Interviewer: What is the target, and where is its site?

Designer: It is the tellurite resistance protein TerB from Methyloligella, or possibly one domain of it. The site is a helical surface toward its C-terminal end. All structures and effects of sequence changes here are inferred by computation, not measured.

Interviewer: The target's sequence is: MRSTEIEMTDTAFTLGSEWILKTMVAMAKADGDLDRDEVDLIQRLYRDHAKEDVETDEIERIAEDDIRSDFYASLAQAGKRLDEHSKEEIVRCAYLVLLADGEIAGAERKTLQEIAAALKIPEIHFGAILEDLSIWMAAQRAAGKAAI

The starting binder, a 78-residue minibinder, is: SESEREIRGLLALIRWFLEGGGSINVEEIYRSLVEAGKIDPEAFIAAVKEVIEEYKDSDRVPYVERFLREFEEKVRSQ

Predicted complex (target, then binder):
């Protein structure tokens, strides 16, 4: 990889992808330590969205960062530079990580809603995102497909 | 159907709360929907009552009932 030229191009493109990744890791960590299945899921969802691989070491580094005290402030600052599609993708990917656990804890639900609030997504629009995903998942199951 | 999608989204948010999600904000919902003219408030009230019945075993139902009473008061005070 040519470091400087490629990194500048990727960085200019990748603010949304960066926060999709950070937010998925935060969601997966909400009820404990990351396990291998969660790392594999995050890698798959990231690749599907960003069209790039992310290494396990990077995911673990993000999970180990003590950014929880600054997480929402940093997300809110990024949100000022993100378009609506990227904000929705951040919430969608975080929700998909939640659903992969099977049973969703109240703390994880509250965390997802706080993420949407930090991005300045109105509660009405957050509800619409949830409904759209619910409809999409039902359509996948009816077609005999795995949603995640 | 942007308006229809938003109404279904609101009901999804109430279901989310009944399932253990975060919070619902009466003032924000009222202001966004009624003042913007996006829904008939009486239709929304009826739909929320149907959702309450759907989730009647949830221990969060009293909170949604309180939300609904507060919403009804705001509709009447228009």

How do we tell their residues apart?

Designer: Those we discuss from Tyr95 upward are the target's, and lower numbers are the binder's. Each mutant is made from the running best and compared with it.

Interviewer: Gly9 in the binder's first helix grazes Ile124, Gly127 and Ala128. Glu28 in its second hydrogen-bonds to Glu123's backbone, close to that residue's like charge. With Gly9Gln and Glu28Ser, is binding tightened or loosened?

Designer: Tightened, the prediction says, so this becomes the running best. Gln9 packs against Ile124 and Ala128, while Ser28 makes no lasting contact. Arg8 gains a salt bridge to Glu131, and Arg5 loses one to Asp132. Better packing or less repulsion could be responsible, but the replacements come together, so neither can take the credit.

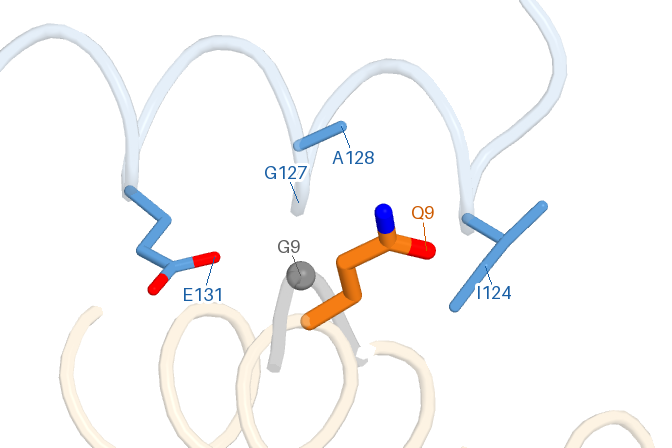
Gly9Gln beside target Ile124, Gly127, Ala128 and Glu131, with the old side chain gray, the new one orange and target residues blue. Each close-up shows one of several predicted models, with close polar atoms joined by dashes; the text counts only contacts that most of the models share.

Interviewer: Glu19, in the first helix, makes a salt bridge and a backbone hydrogen bond with Arg109. What does Glu19Tyr do to affinity?

Designer: It lowers predicted affinity sharply. Tyrosine rests against Arg109 but keeps neither bond, and Trp16 loses its hold on Gln113. The target's positive arginine probably needs a negative partner.

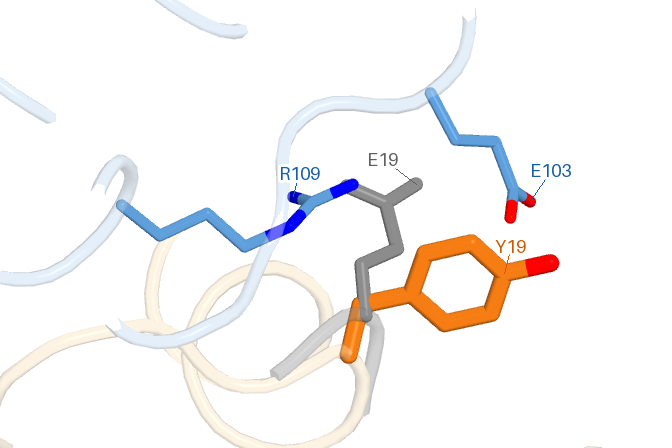
Glu19Tyr with target Glu103 and Arg109.

Interviewer: Trp16, on the same helix, lies against Tyr95, Arg109, Leu112, Phe126 and Leu130, and hydrogen-bonds to Gln113. Does Trp16Phe strengthen binding?

Designer: No, modelled binding gets weaker. Phenylalanine keeps much of the packing but loses Tyr95 and Gln113. Its smaller ring has no hydrogen-bond donor, which likely suits this partly polar pocket less well.

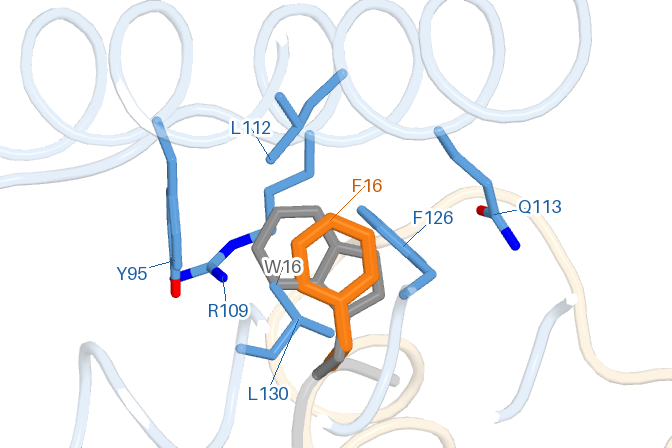
Trp16Phe among target Tyr95, Arg109, Leu112, Gln113, Phe126 and Leu130.

Interviewer: Gln9 packs against Ile124 and Ala128, and Leu13, a helical turn along, against Phe126 and Gly127. Do Gln9Trp and Leu13Met reduce affinity?

Designer: Yes, they are predicted to reduce it. Trp9 adds packing and a hydrogen bond with Glu131, while Met13 trades Phe126 for Glu123. Losing the hydrophobic contact with Phe126 may outweigh the gain, though either replacement could be responsible.

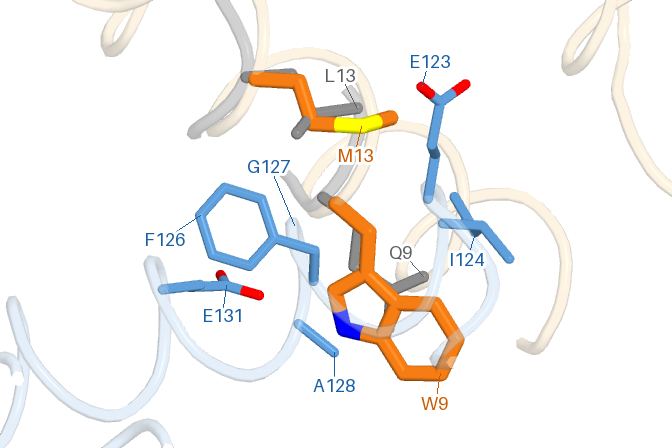
Gln9Trp and Leu13Met with target Glu123, Ile124, Phe126, Gly127, Ala128 and Glu131.

Interviewer: With Leu13Phe alone, at that spot against Phe126 and Gly127, is binding tightened or loosened?

Designer: Loosened, by the look of the prediction. The ring touches Gln113, Glu123 and Phe126 but leaves Gly127, and Arg8 and Ala12 stop packing against Glu131. The extra bulk may shift how the helix sits.

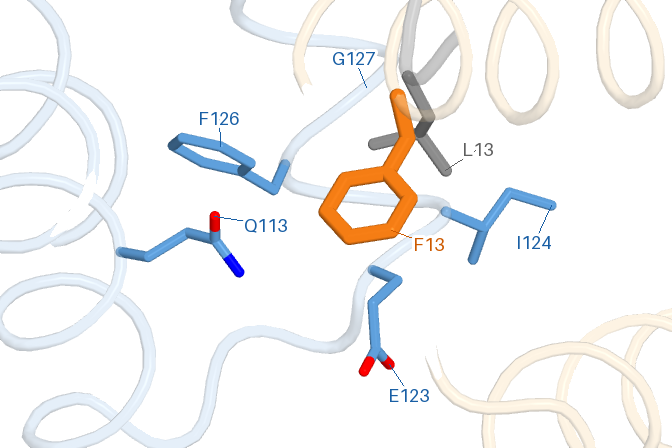
Leu13Phe near target Gln113, Glu123, Phe126 and Gly127.

Interviewer: Back to Trp16, with its pocket and its bond to Gln113. What does Trp16Tyr do to affinity?

Designer: It lowers computed affinity. Tyrosine keeps most of the packing, including Tyr95, but hydrogen-bonds to Arg109's backbone and loses Gln113. In this design, that seems an incomplete substitute for tryptophan's fit.

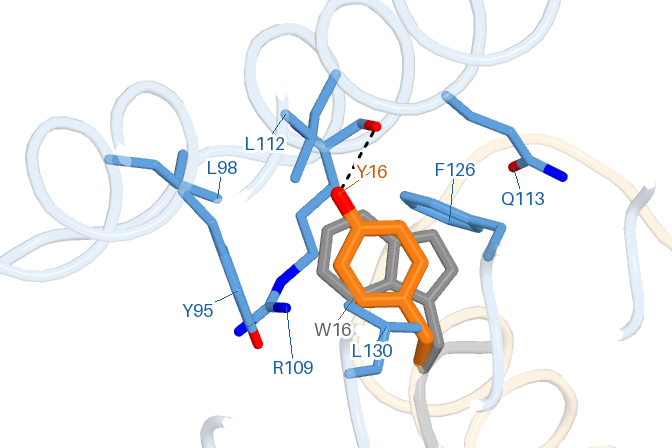
Trp16Tyr among target Tyr95, Arg109, Leu112, Gln113, Phe126 and Leu130.

Interviewer: Leu13 still sits against Phe126 and Gly127. Does Leu13His strengthen binding?

Designer: No, predicted binding gets far weaker, and the binder has no reliable placement from which to read contacts. A polar ring is probably a poor match for a surface that accommodates leucine.

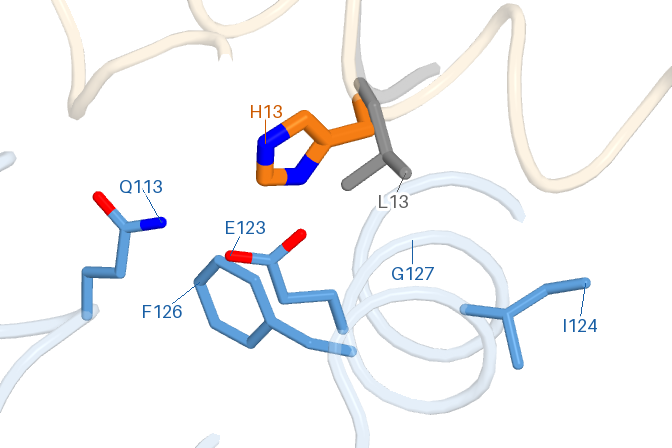
Leu13His near target Glu123, Phe126 and Gly127.

Interviewer: Does Trp16Ala, replacing the ring that spans Tyr95, Leu112, Phe126 and Leu130, reduce affinity?

Designer: Yes, expected affinity falls steeply, and no convincing bound arrangement emerges. A methyl group would leave the pocket largely empty, which suggests that the ring anchors the interface.

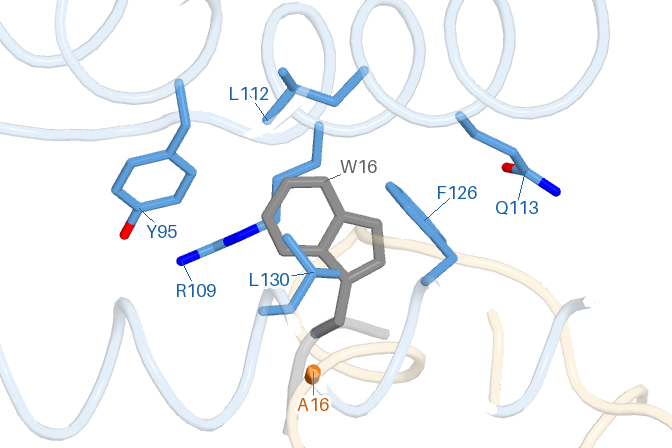
Trp16Ala with target Tyr95, Leu112, Phe126 and Leu130.

Interviewer: In the loop after the first helix, Ser23 brushes Gln113 and Ile24 packs against Glu123. With Ser23Trp and Ile24Glu, is binding tightened or loosened?

Designer: Seemingly neither, in the prediction, so the running best stands. Trp23 finds no stable contact, and Glu24 sits near Glu123's like charge. Asn25 gains a hydrogen bond to Glu123, which might offset the repulsion.

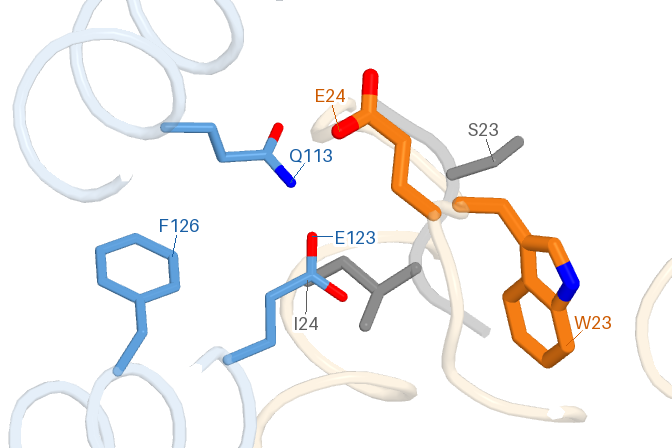
Ser23Trp and Ile24Glu with target Gln113, Glu123 and Phe126.

Interviewer: Leu10, in the first helix, packs against Ile124. What does Leu10Lys do to affinity?

Designer: It lowers predicted affinity greatly, leaving the binder's position uncertain. Putting a charge against a hydrophobic isoleucine is likely costly, and it could disturb the binder's own packing too.

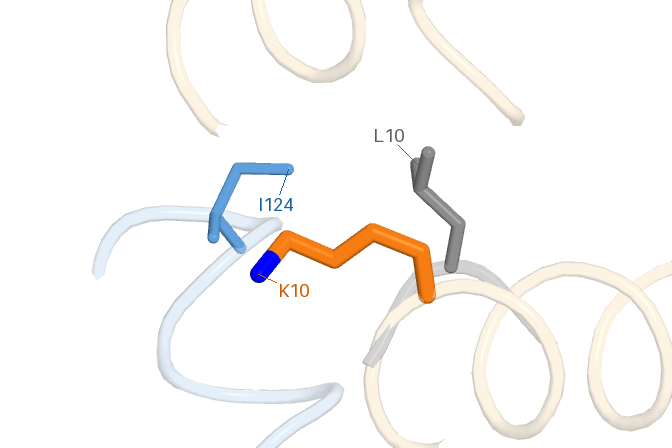
Leu10Lys beside target Ile124.

Interviewer: Phe17, also in the first helix, has no persistent contact with the target. Does Phe17Leu strengthen binding?

Designer: Yes, it strengthens modelled binding and joins the running best. Leu17 only skims Gln113, but Ser23 and Asn25 make backbone hydrogen bonds with Gln113 and Glu123, while some packing along the helix is lost. The benefit may be indirect, with a smaller side chain letting the loop settle.

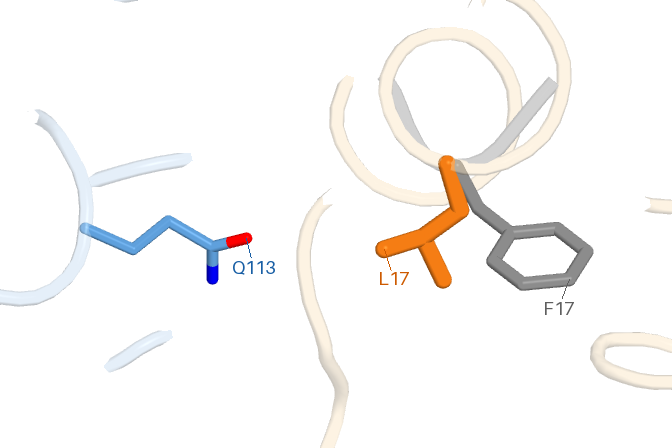
Phe17Leu beside target Gln113.

Interviewer: Trp16 now also touches Ile104 in its pocket and has a backbone hydrogen bond with Arg109. Lys38, in a loop, makes no steady target contact. Do Trp16Phe and Lys38Gly reduce affinity?

Designer: Yes, the predicted drop is large. Phe16 loses Tyr95, Ile104 and the hydrogen bond, and Gly38 stays off the target. That fits phenylalanine's earlier result, but glycine might also make the binder floppier, so the blame can't be apportioned.

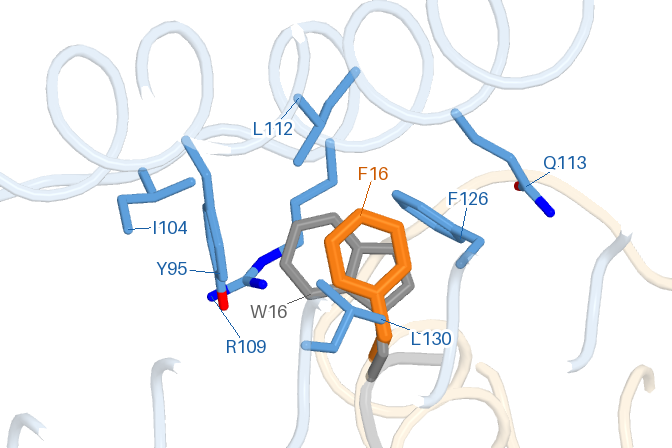
Trp16Phe among target Tyr95, Ile104, Arg109, Leu112, Phe126 and Leu130.

Interviewer: Ile24 in the loop now makes only glancing contact with Glu123. With Ile24Leu, is binding tightened or loosened?

Designer: Greatly loosened, according to the prediction. Leucine packs against Glu123 and no other contact changes, so the contacts don't explain this result.

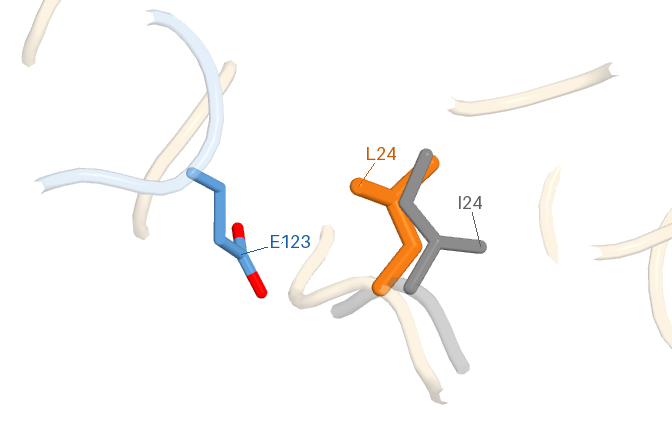
Ile24Leu beside target Glu123.

Interviewer: Glu6, early in the first helix, rests against Ile124. What does Glu6Lys do to affinity?

Designer: It raises computed affinity, and this mutant becomes the running best. Lys6 keeps the Ile124 contact, and Ala12 gains one with Leu130. A positive charge may suit a surface carrying Glu123, Glu131 and Asp132, although no new salt bridge appears.

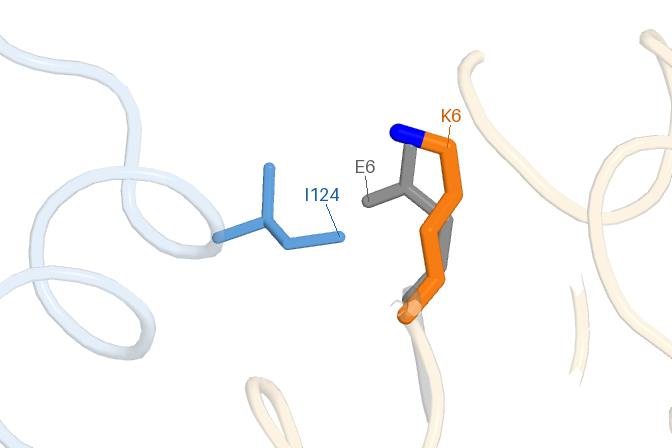
Glu6Lys beside target Ile124.

Interviewer: Leu17 lightly touches Gln113, as Ile24 does Glu123. Do Leu17Gln and Ile24Tyr strengthen binding?

Designer: No, predicted binding gets much weaker. Gln17 drifts out of contact, and Tyr24 packs against Gln113 and Glu123. Asn25 loses its backbone bond to Glu123, and Leu33 loses Ile124. Either replacement might unsettle the loop and second helix.

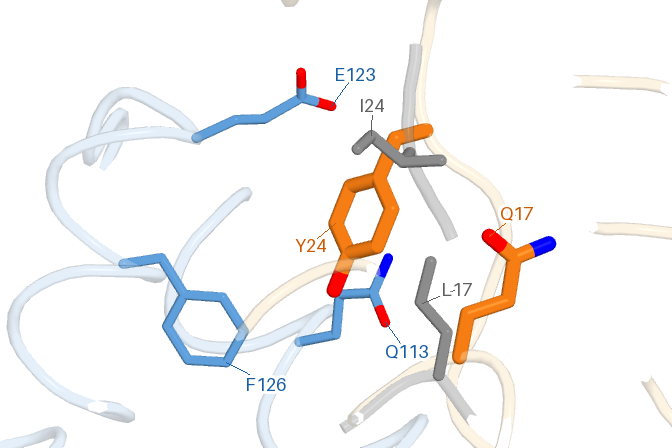
Leu17Gln and Ile24Tyr with target Gln113, Glu123 and Phe126.

Interviewer: Arg8, in the first helix, forms a salt bridge with Glu131. Does Arg8Tyr reduce affinity?

Designer: Yes, it reduces modelled affinity. Tyrosine hardly reaches Glu131, and Ala12 loses Leu130. As at position 19, a neutral ring apparently can't stand in for a charge pair.

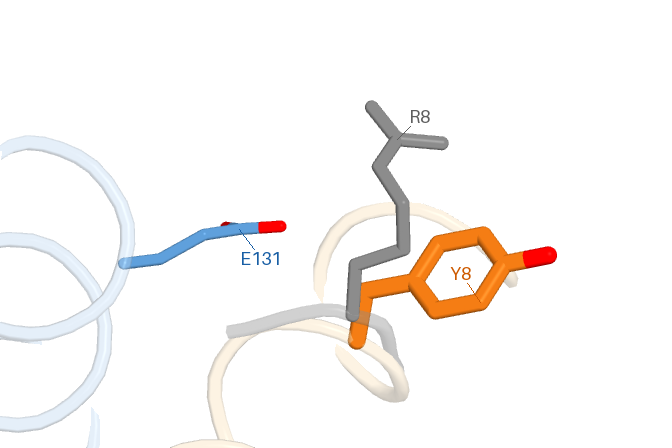
Arg8Tyr beside target Glu131.

Interviewer: Trp16 currently contacts Tyr95, Arg109, Leu112, Phe126 and Leu130, and hydrogen-bonds to Gln113. With Trp16Glu, is binding tightened or loosened?

Designer: It is predicted to be far looser, with no trustworthy placement of the binder. Even with Arg109 nearby, a short, charged side chain probably can't satisfy this largely hydrophobic pocket.

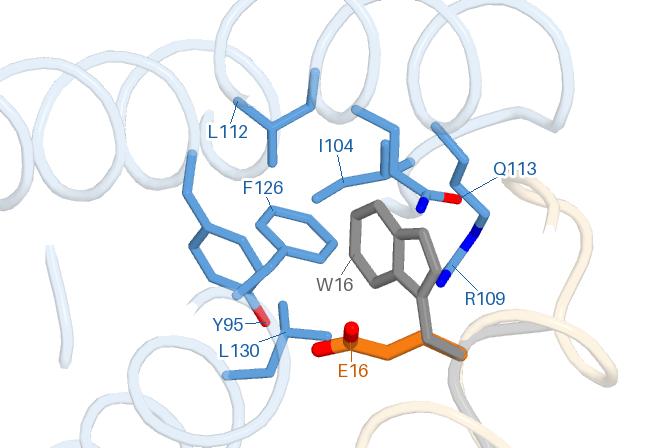
Trp16Glu laid onto the earlier design's pose, among target Tyr95, Arg109, Leu112, Gln113, Phe126 and Leu130.

Interviewer: From those same Trp16 contacts, what does Trp16Tyr do to affinity now that Leu17 and Lys6 are present?

Designer: Nothing meaningful; predicted affinity holds steady, and the running best keeps tryptophan. Tyr16 again hydrogen-bonds to Arg109's backbone, but this time it also packs against Gln113. That may be why it is tolerated here and was not before, so a replacement's effect can depend on the surrounding sequence.

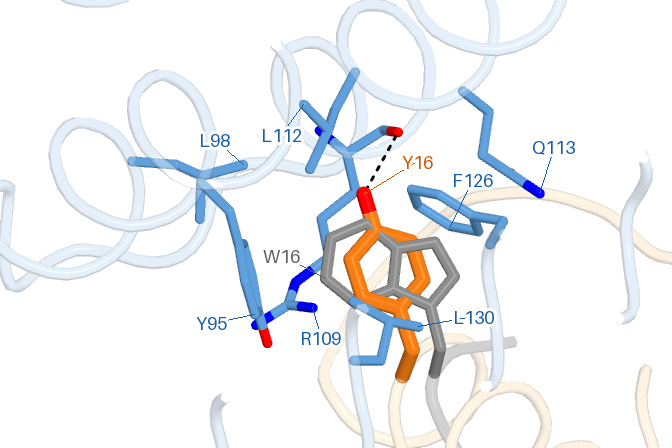
Trp16Tyr among target Tyr95, Arg109, Leu112, Gln113, Phe126 and Leu130.

Interviewer: Which design is best overall?

Designer: The one carrying Glu6Lys, Gly9Gln, Phe17Leu and Glu28Ser. It is predicted to bind far better than the start, with a confidently modelled interface. Its sequence is: SESERKIRQLLALIRWLLEGGGSINVESIYRSLVEAGKIDPEAFIAAVKEVIEEYKDSDRVPYVERFLREFEEKVRSQ

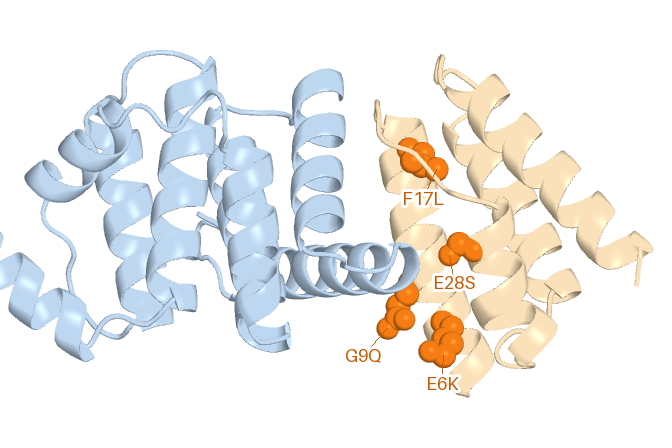
The whole final complex, with the target pale blue, the binder pale orange and side chains that differ from the start as orange spheres.

Interviewer: What does this target want from a binder?

Designer: The predictions favor a helix with a large aromatic at position 16, filling the pocket of the target's Tyr95, Arg109, Leu112, Phe126 and Leu130 and offering a hydrogen bond. Tryptophan is the most dependable, and tyrosine matches it in only one background. They favor leucine at 10 against Ile124 and at 13 against Phe126, flanked by charge pairs: Arg8 with Glu131, and Glu19 with Arg109.

Around that core, they prefer lysine to glutamate at 6 and leucine to phenylalanine at 17, with the loop's Ser23 and Asn25 making backbone hydrogen bonds to Gln113 and Glu123. Gln9 and Ser28 are supported only as a pair.

They argue against a small or charged residue at 16, lysine at 10, aromatic rings at 13, tyrosine in place of either charge pair, and assuming that a mild replacement such as Ile24Leu is harmless.